Substitutions in an antibody Fv against a DUF4258 protein

The target is a DUF4258 domain-containing protein from Methylotuvimicrobium: MIEITANEARRLVRRGIVDSFRINNDSNRIRVFIVIGSEAGHVLNTSYPTIESAQRAIDELNWTGAVVID

The starting Fv has heavy (H:) and light (L:) chains, each numbered sequentially: VH: QVQLVQSGAEVKKPGSSVKVSCKASGGSISKQLISWVRQAPGQGLEWMGWILPSESSINYAQKFQGRVIITADESSNTAYMELNSLKSEDTAVYYCAKQAYYIIKSKVKIRPLNFNIWGQGTMVTVSS VL: DIVLTQTPLSLPVSLGDQASISCRSSQSLLSSDGTNYLHWYLQKPGQSPKLLIYKASNRFSGVPDRFSGSGSGTDFTLKISRVEAEDLGVYFCSQTYQDSPVTFGAGTKLELK

Modelled complex:
Amino acid sequence: MIEITANEARRLVRRGIVDSFRINNDSNRIRVFIVIGSEAGHVLNTSYPTIESAQRAIDELNWTGAVVID
Amino acid sequence: QVQLVQSGAEVKKPGSSVKVSCKASGGSISKQLISWVRQAPGQGLEWMGWILPSESSINYAQKFQGRVIITADESSNTAYMELNSLKSEDTAVYYCAKQAYYIIKSKVKIRPLNFNIWGQGTMVTVSS
Amino acid sequence: DIVLTQTPLSLPVSLGDQASISCRSSQSLLSSDGTNYLHWYLQKPGQSPKLLIYKASNRFSGVPDRFSGSGSGTDFTLKISRVEAEDLGVYFCSQTYQDSPVTFGAGTKLELK
Repeated sequence: MIEITANEARRLVRRGIVDSFRINNDSNRIRVFIVIGSEAGHVLNTSYPTIESAQRAIDELNWTGAVVID
Repeated sequence: QVQLVQSGAEVKKPGSSVKVSCKASGGSISKQLISWVRQAPGQGLEWMGWILPSESSINYAQKFQGRVIITADESSNTAYMELNSLKSEDTAVYYCAKQAYYIIKSKVKIRPLNFNIWGQGTMVTVSS
Repeated sequence: DIVLTQTPLSLPVSLGDQASISCRSSQSLLSSDGTNYLHWYLQKPGQSPKLLIYKASNRFSGVPDRFSGSGSGTDFTLKISRVEAEDLGVYFCSQTYQDSPVTFGAGTKLELK
């Protein structure tokens, strides 16, 4: 599991290698995972107070594909 | 960034069929939610259906059910829309467009959102 | 089907004017997730539509801040604080509250007086 910044995630999106983003809420800790291929090996280095705030963070990465909400 | 390039204009006779292509570049079409939307001359926009190949999921507007076939060919990275039994009322510009979407795992549901990338449009004219 | 009613259908303006376009829905577009599934597009003459505002109030990347969206439930408004020549064209609202069909408003033509 690699923690990355929003800028690093934005670069992955521009490269066209991201398959999906995943929003996970574990014990009120909402985190955003980046899925490349079959693996959710990257995670944003911050957590979010709500599902909606996590969604907005993904929107700001110019992501136009799938967002999986656990 | 994904781009969508459509096939050229077509002139068709009533009763025939048309198949419009929509080639994606900058990303695999497999994970793209691709919709087809048409616009008759001087008219508004009308949604026809969408395909999401990675989920083997297709949805057609009820108005077009039975006349429209939407497919995708992953090897050529191209989506297709075929409209059968053409009438003069089908004269329109046909767009493919990429939708944003959520997958809500708790409900096993695809939630389509806004159209964020549009093809250039394909004029289909149906005249006798 | 959800019907979206846009007013006005034609909006003549001078450059620099403020413009306001209404979209009223036949049923609420506010989902239990707190999201309004209402989006705004601009179609310039001879071009494909382009996304301006998604989920009622979020500006899409690259859209100037003179565009703003507001409203909730059944009543939505798009505002342009100072109209520029590049803003002329037809504005559509669209809803994705229903899985099928996606529907559009009839459009509002923003044109010079």

Effects on binding are judged from modelled complexes, so structures and outcomes alike are computed rather than measured.

1. The first candidate combines H:Y101I, H:Y102S and L:Y54L, and according to the prediction it binds worse than its parent, the starting design. In the parent, H:Tyr101 of CDR-H3 rests against target Ala66 and pairs its backbone with Val67, while H:Tyr102 covers target Gln55, Val67 and Ile69. Framework residue L:Tyr54 touches and hydrogen-bonds to target Asp59. The candidate cannot be placed reliably on the target. Removing these rings plausibly costs contact surface, but their effects cannot be separated.

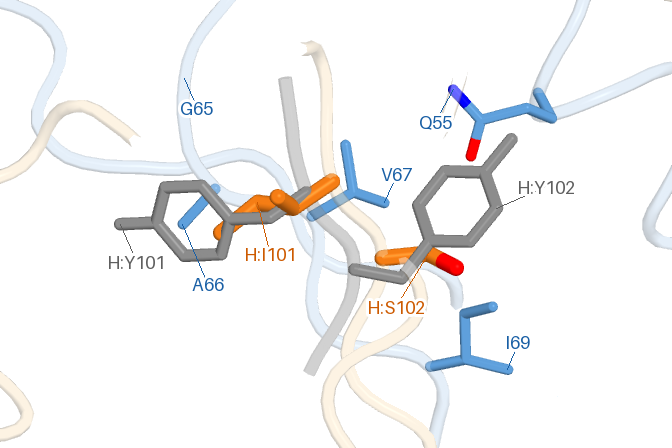
H:Y101I and H:Y102S, with old side chains in gray, new ones in orange, and target Gln55, Gly65, Ala66, Val67 and Ile69 in blue. Throughout, dashed lines are the polar contacts of just the one model drawn; a bond that most other predictions lack is treated as absent in the text.

2. The binder with H:Y101L, H:Y102S and H:I103L should bind less avidly than the parent, which stays. H:Ile103 lies against target Val68 and makes backbone hydrogen bonds with Val67 and Ile69, so this stretch of CDR-H3 runs alongside a target strand. No dependable binding mode emerges for the candidate. H:Y102S, shared with candidate 1, is a suspect because serine is too small to cover the same surface as tyrosine.

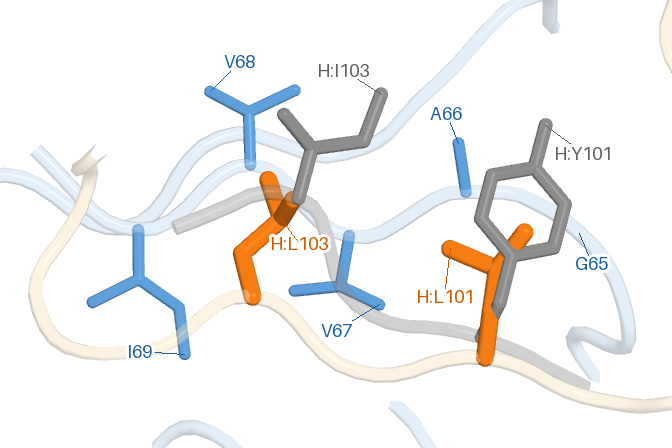
H:I103L and H:Y101L laid onto the parent's pose, beside target Gly65 through Ile69.

3. H:I103L alone is predicted to make the binder far more potent at binding, and this candidate becomes the parent. Leucine keeps the contact with target Val68 and the backbone bonds to Val67 and Ile69. The gains lie nearby: H:Tyr101 adds a backbone hydrogen bond to target Gly65, and H:Asn114 bonds to target Thr64. Leucine branches farther from the backbone than isoleucine, which may let the loop settle better along the strand.

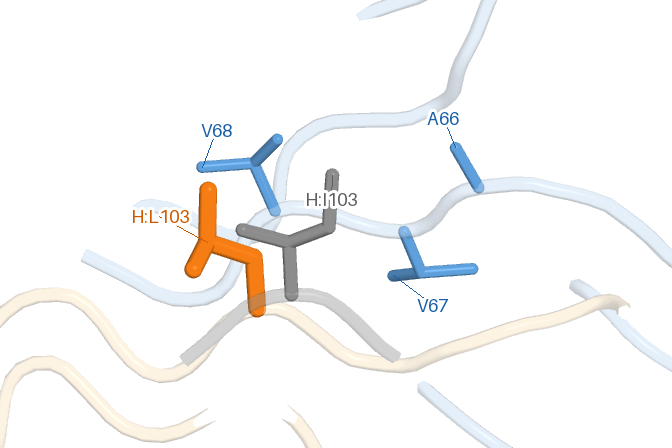
H:I103L beside target Ala66, Val67 and Val68.

4. The sequence containing H:N116D and L:Q98G is modelled to bind more tightly, and both substitutions are carried forward. H:Asn116 hydrogen-bonds to the backbone of target Thr64, whereas aspartate stays against that residue and bonds to its side chain. A carboxylate is a good acceptor for a threonine hydroxyl. Position L:98 has no lasting target contact before or after, although an indirect contribution from the glycine cannot be excluded.

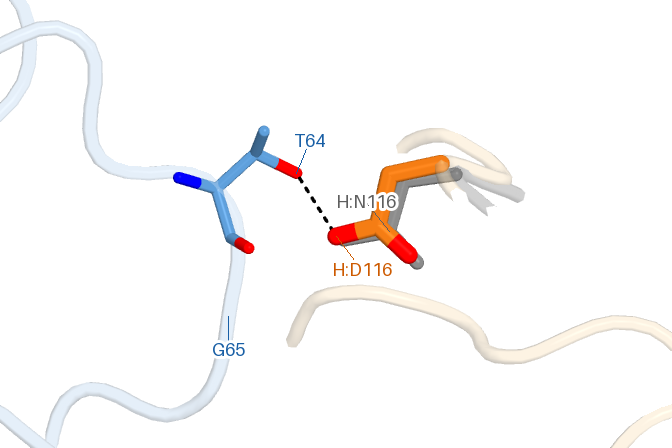
H:N116D beside target Thr64 and Gly65.

5. The pairing of H:K98Y and H:Y102S appears highly detrimental to predicted binding, so the parent is kept. H:Lys98 only grazes target Thr64 and Gly65, while H:Tyr102 lies across Gln55, Val67 and Ile69. The modelled complex becomes too uncertain to read. Serine again probably leaves the hydrophobic patch uncovered, though a bulky ring at H:98 may add trouble of its own.

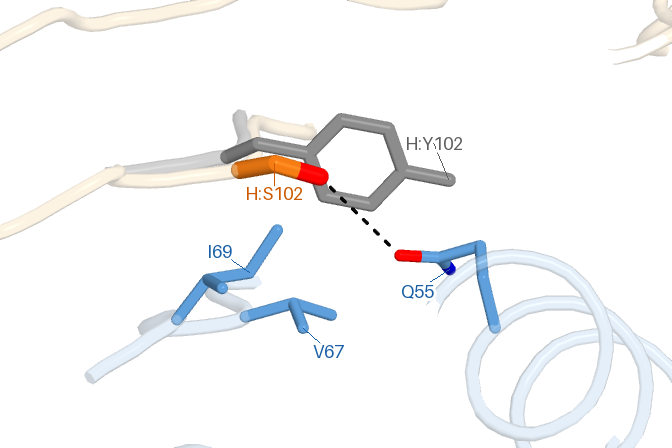
H:Y102S beside target Gln55, Val67 and Ile69.

6. According to the prediction, the variant with H:S57K and H:I110V binds about as well as the parent, and it is not adopted. Neither H:57 in CDR-H2 nor H:110 in CDR-H3 holds a steady contact with the target in either form. That may be why an added charge and a slightly smaller hydrophobic group are tolerated.

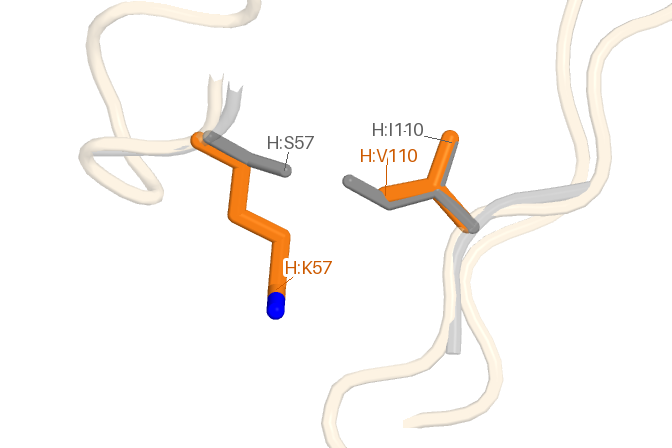
H:S57K and H:I110V, with no target residue close enough to draw.

7. The binder with H:Y101W, L:Y54N and L:K55H is expected to bind far less avidly and is set aside. In the parent, H:Tyr101 pairs with the backbone of target Gly65 and Val67. L:Tyr54 bonds to the backbone of target Asp59, and L:Lys55 of CDR-L2 forms a salt bridge with its side chain. The candidate finds no convincing position on the target. Tryptophan might crowd the strand pairing, and histidine, mostly neutral, is probably a poor substitute in the salt bridge.

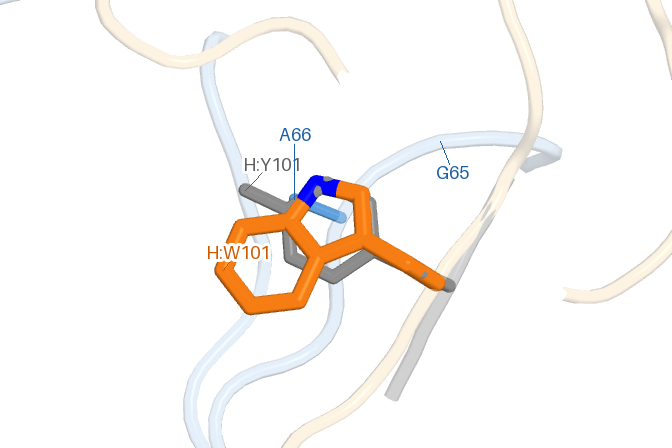
H:Y101W laid onto the parent's pose, beside target Gly65 and Ala66.

8. Together, H:Y102E, H:L103G, H:D116G and L:Y54R render the Fv a much weaker binder in the prediction, and the parent stands. These substitutions replace the side chains facing the target's Val67 to Ile69 strand, loop residue Thr64 and helix residue Asp59 all at once. With no trustworthy complex, the cause is open. Glutamate would bring charge to a largely nonpolar patch, and the glycines offer no side chains to target Val68 or Thr64.

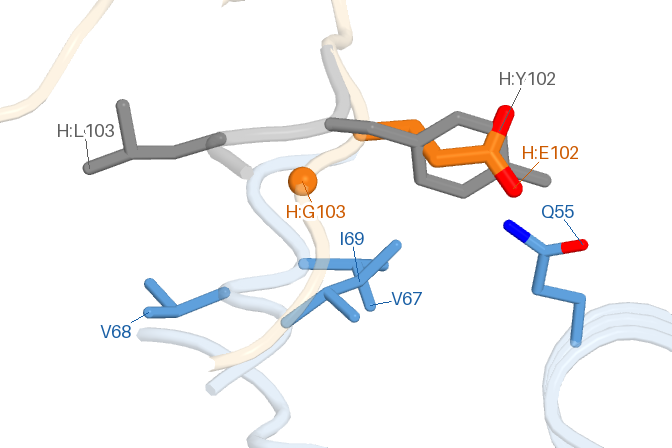
H:Y102E and H:L103G laid onto the parent's pose, beside target Gln55, Val67, Val68 and Ile69.

9. The sequence containing L:Y54K and L:K55H is computed to bind far more loosely and is dropped. Both parent residues engage target Asp59, and without them the Fv's placement is uncertain even though CDR-H3 is intact. As in candidate 7, loss of the L:Lys55 salt bridge is a reasonable explanation. If so, a lysine one position earlier does not make up for it.

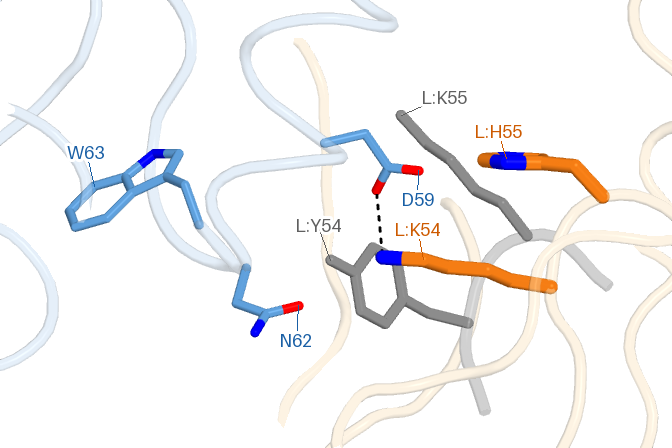
L:Y54K and L:K55H beside target Asp59, Asn62 and Trp63.

10. The combination of H:I58T, H:V108G, H:R111L and L:V102I appears beneficial to modelled binding and gives the new parent. None of these positions, spread over CDR-H2, CDR-H3 and CDR-L3, touches the target consistently before or after. Elsewhere, L:Asn58 comes to rest against target Asp59, and L:Asp33 loses contact with target Glu52. These shifts do not explain the gain.

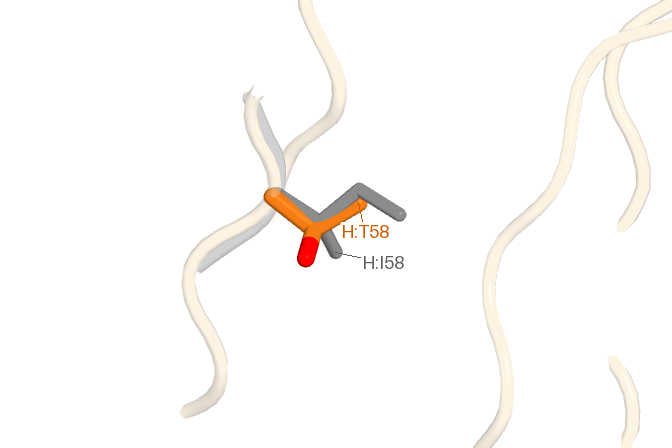
H:I58T, with no target residue near enough to show.

11. According to the prediction, the variant with H:Y102R and L:F60L binds far worse than the parent, which remains. Arginine touches and hydrogen-bonds to target Gln55 but gives up tyrosine's contacts with Val67 and Ile69. In CDR-L2, L:Phe60 sits against target Thr64, which leucine only brushes. The H:Tyr101 bond to target Gly65 and the L:Asn58 contact with target Asp59 also disappear. A new polar bond seems poor compensation for the lost packing.

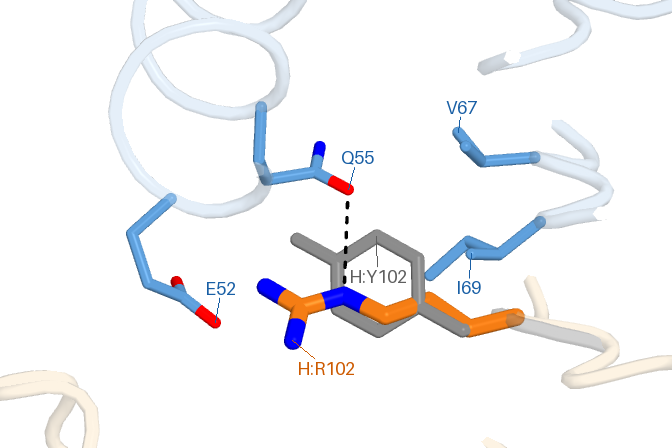
H:Y102R beside target Glu52, Gln55, Val67 and Ile69.

12. The binder with H:L103V is expected to bind much less avidly, so leucine stays. Valine still meets target Val68 and keeps the backbone bonds to Val67 and Ile69, and L:Tyr54 even gains contact with target Asp59. However, H:Tyr101 loses its backbone bond to target Gly65. Valine, like isoleucine, branches at the beta carbon, which suggests that this shape disturbs the pairing farther along the loop.

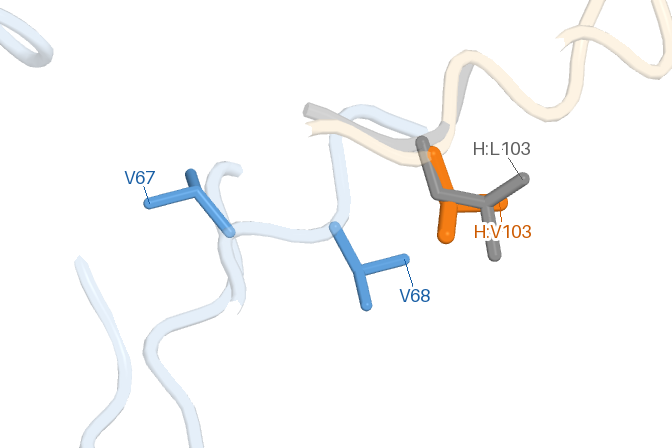
H:L103V beside target Val67 and Val68.

13. The reversions H:T58I and H:L103I are predicted to leave the binder far less potent at binding, and neither is kept. Position H:58 still makes no steady target contact. Isoleucine at H:103 preserves leucine's local contacts, yet the bond between H:Tyr101 and target Gly65 is lost again. Read alongside candidates 3 and 12, this points to H:103 as the likelier cause.

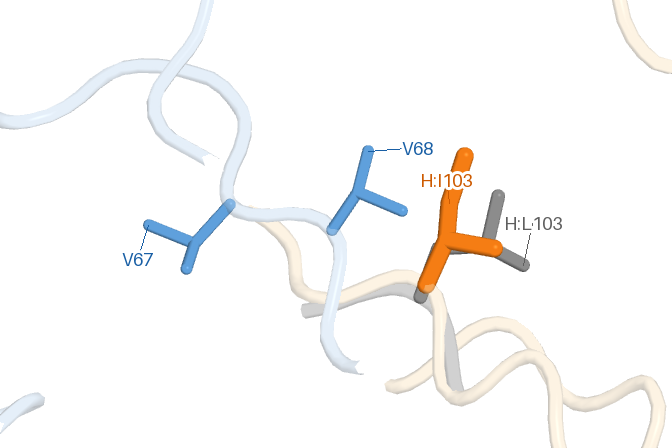
H:L103I beside target Val67 and Val68.

14. The sequence containing H:A100G, H:D116E and L:Y54V is modelled to bind more tightly and becomes the parent. H:Ala100 presses against target Thr64 and Gly65, whereas glycine only skims them and Ala66. Glutamate retains the hydrogen bond to target Thr64. Valine at L:54 keeps tyrosine's contact with that threonine but loses its bond to the Asp59 backbone, and L:Asn58 also leaves target Asp59. Meanwhile, H:Asn114 gains a bond to the backbone of target Thr64, and L:Asp33 touches and bonds to target Gln55. The smaller side chains may let the Fv reseat, though no single substitution can be credited.

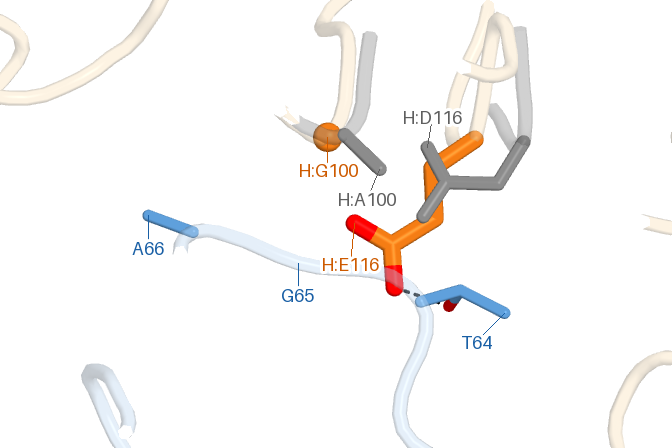
H:D116E and H:A100G beside target Thr64, Gly65 and Ala66.

15. H:Y102F with L:F60W appears strongly detrimental to predicted binding, and the parent is retained. Phenylalanine still meets target Gln55 and Val67 but no longer reaches Ile69, while tryptophan remains against target Thr64. H:Asn114 loses its bond to the Thr64 backbone, and L:Asp33 trades its hold on target Gln55 for contact with Glu52. Either the missing hydroxyl or the larger ring could be shifting the interface.

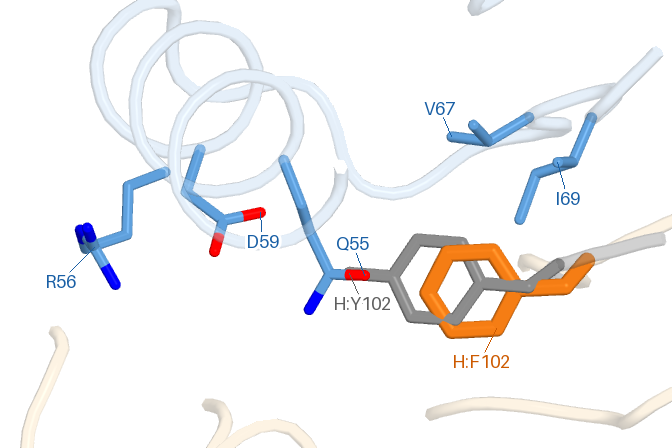
H:Y102F beside target Gln55, Arg56, Asp59, Val67 and Ile69.

The best design overall is candidate 14, predicted to bind far better than the start, with a confidently modelled interface. It carries H:I58T, H:A100G, H:I103L, H:V108G, H:R111L, H:N116E, L:Y54V, L:Q98G and L:V102I: VH: QVQLVQSGAEVKKPGSSVKVSCKASGGSISKQLISWVRQAPGQGLEWMGWILPSESSTNYAQKFQGRVIITADESSNTAYMELNSLKSEDTAVYYCAKQGYYLIKSKGKILPLNFEIWGQGTMVTVSS VL: DIVLTQTPLSLPVSLGDQASISCRSSQSLLSSDGTNYLHWYLQKPGQSPKLLIVKASNRFSGVPDRFSGSGSGTDFTLKISRVEAEDLGVYFCSQTYGDSPITFGAGTKLELK

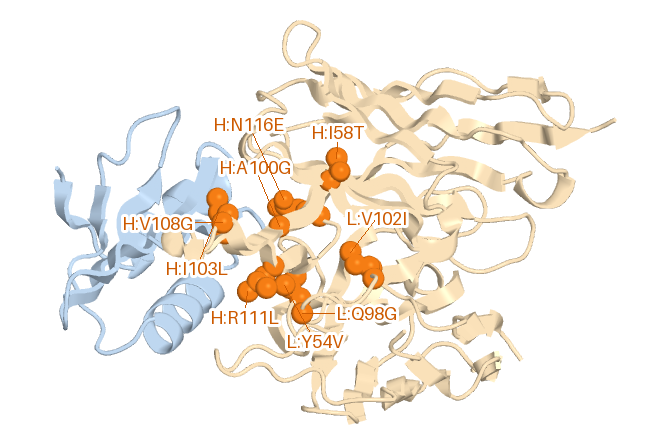
The final complex, with the target in pale blue, the binder in pale orange and side chains that differ from the start as orange spheres.

Against this target, the predictions favor a CDR-H3 that pairs its backbone with target Gly65, Val67 and Ile69 through H:Tyr101, H:Leu103 and H:Lys105. The clearest preference is for leucine at H:103, against target Val68. Beta-branched isoleucine and valine keep the same local contacts yet fare far worse. Tyrosine is favored at H:102, where it spans target Gln55, Val67 and Ile69. Every replacement there or at H:101 accompanies a loss, though always alongside other substitutions.

Around target Thr64, the favored arrangement has an acidic side chain at H:116, hydrogen bonding from H:Asn114, and nonpolar contact from L:Phe60 and L:54, where valine suffices. On the target helix, L:Lys55 supplies a positive charge for Asp59, while polar L:Asp33 and L:Thr35 engage Gln55 and Arg56. The predictions argue against beta branching at H:103 and, less directly, against small or charged residues at H:102, removing the charge at L:55, or resizing L:Phe60.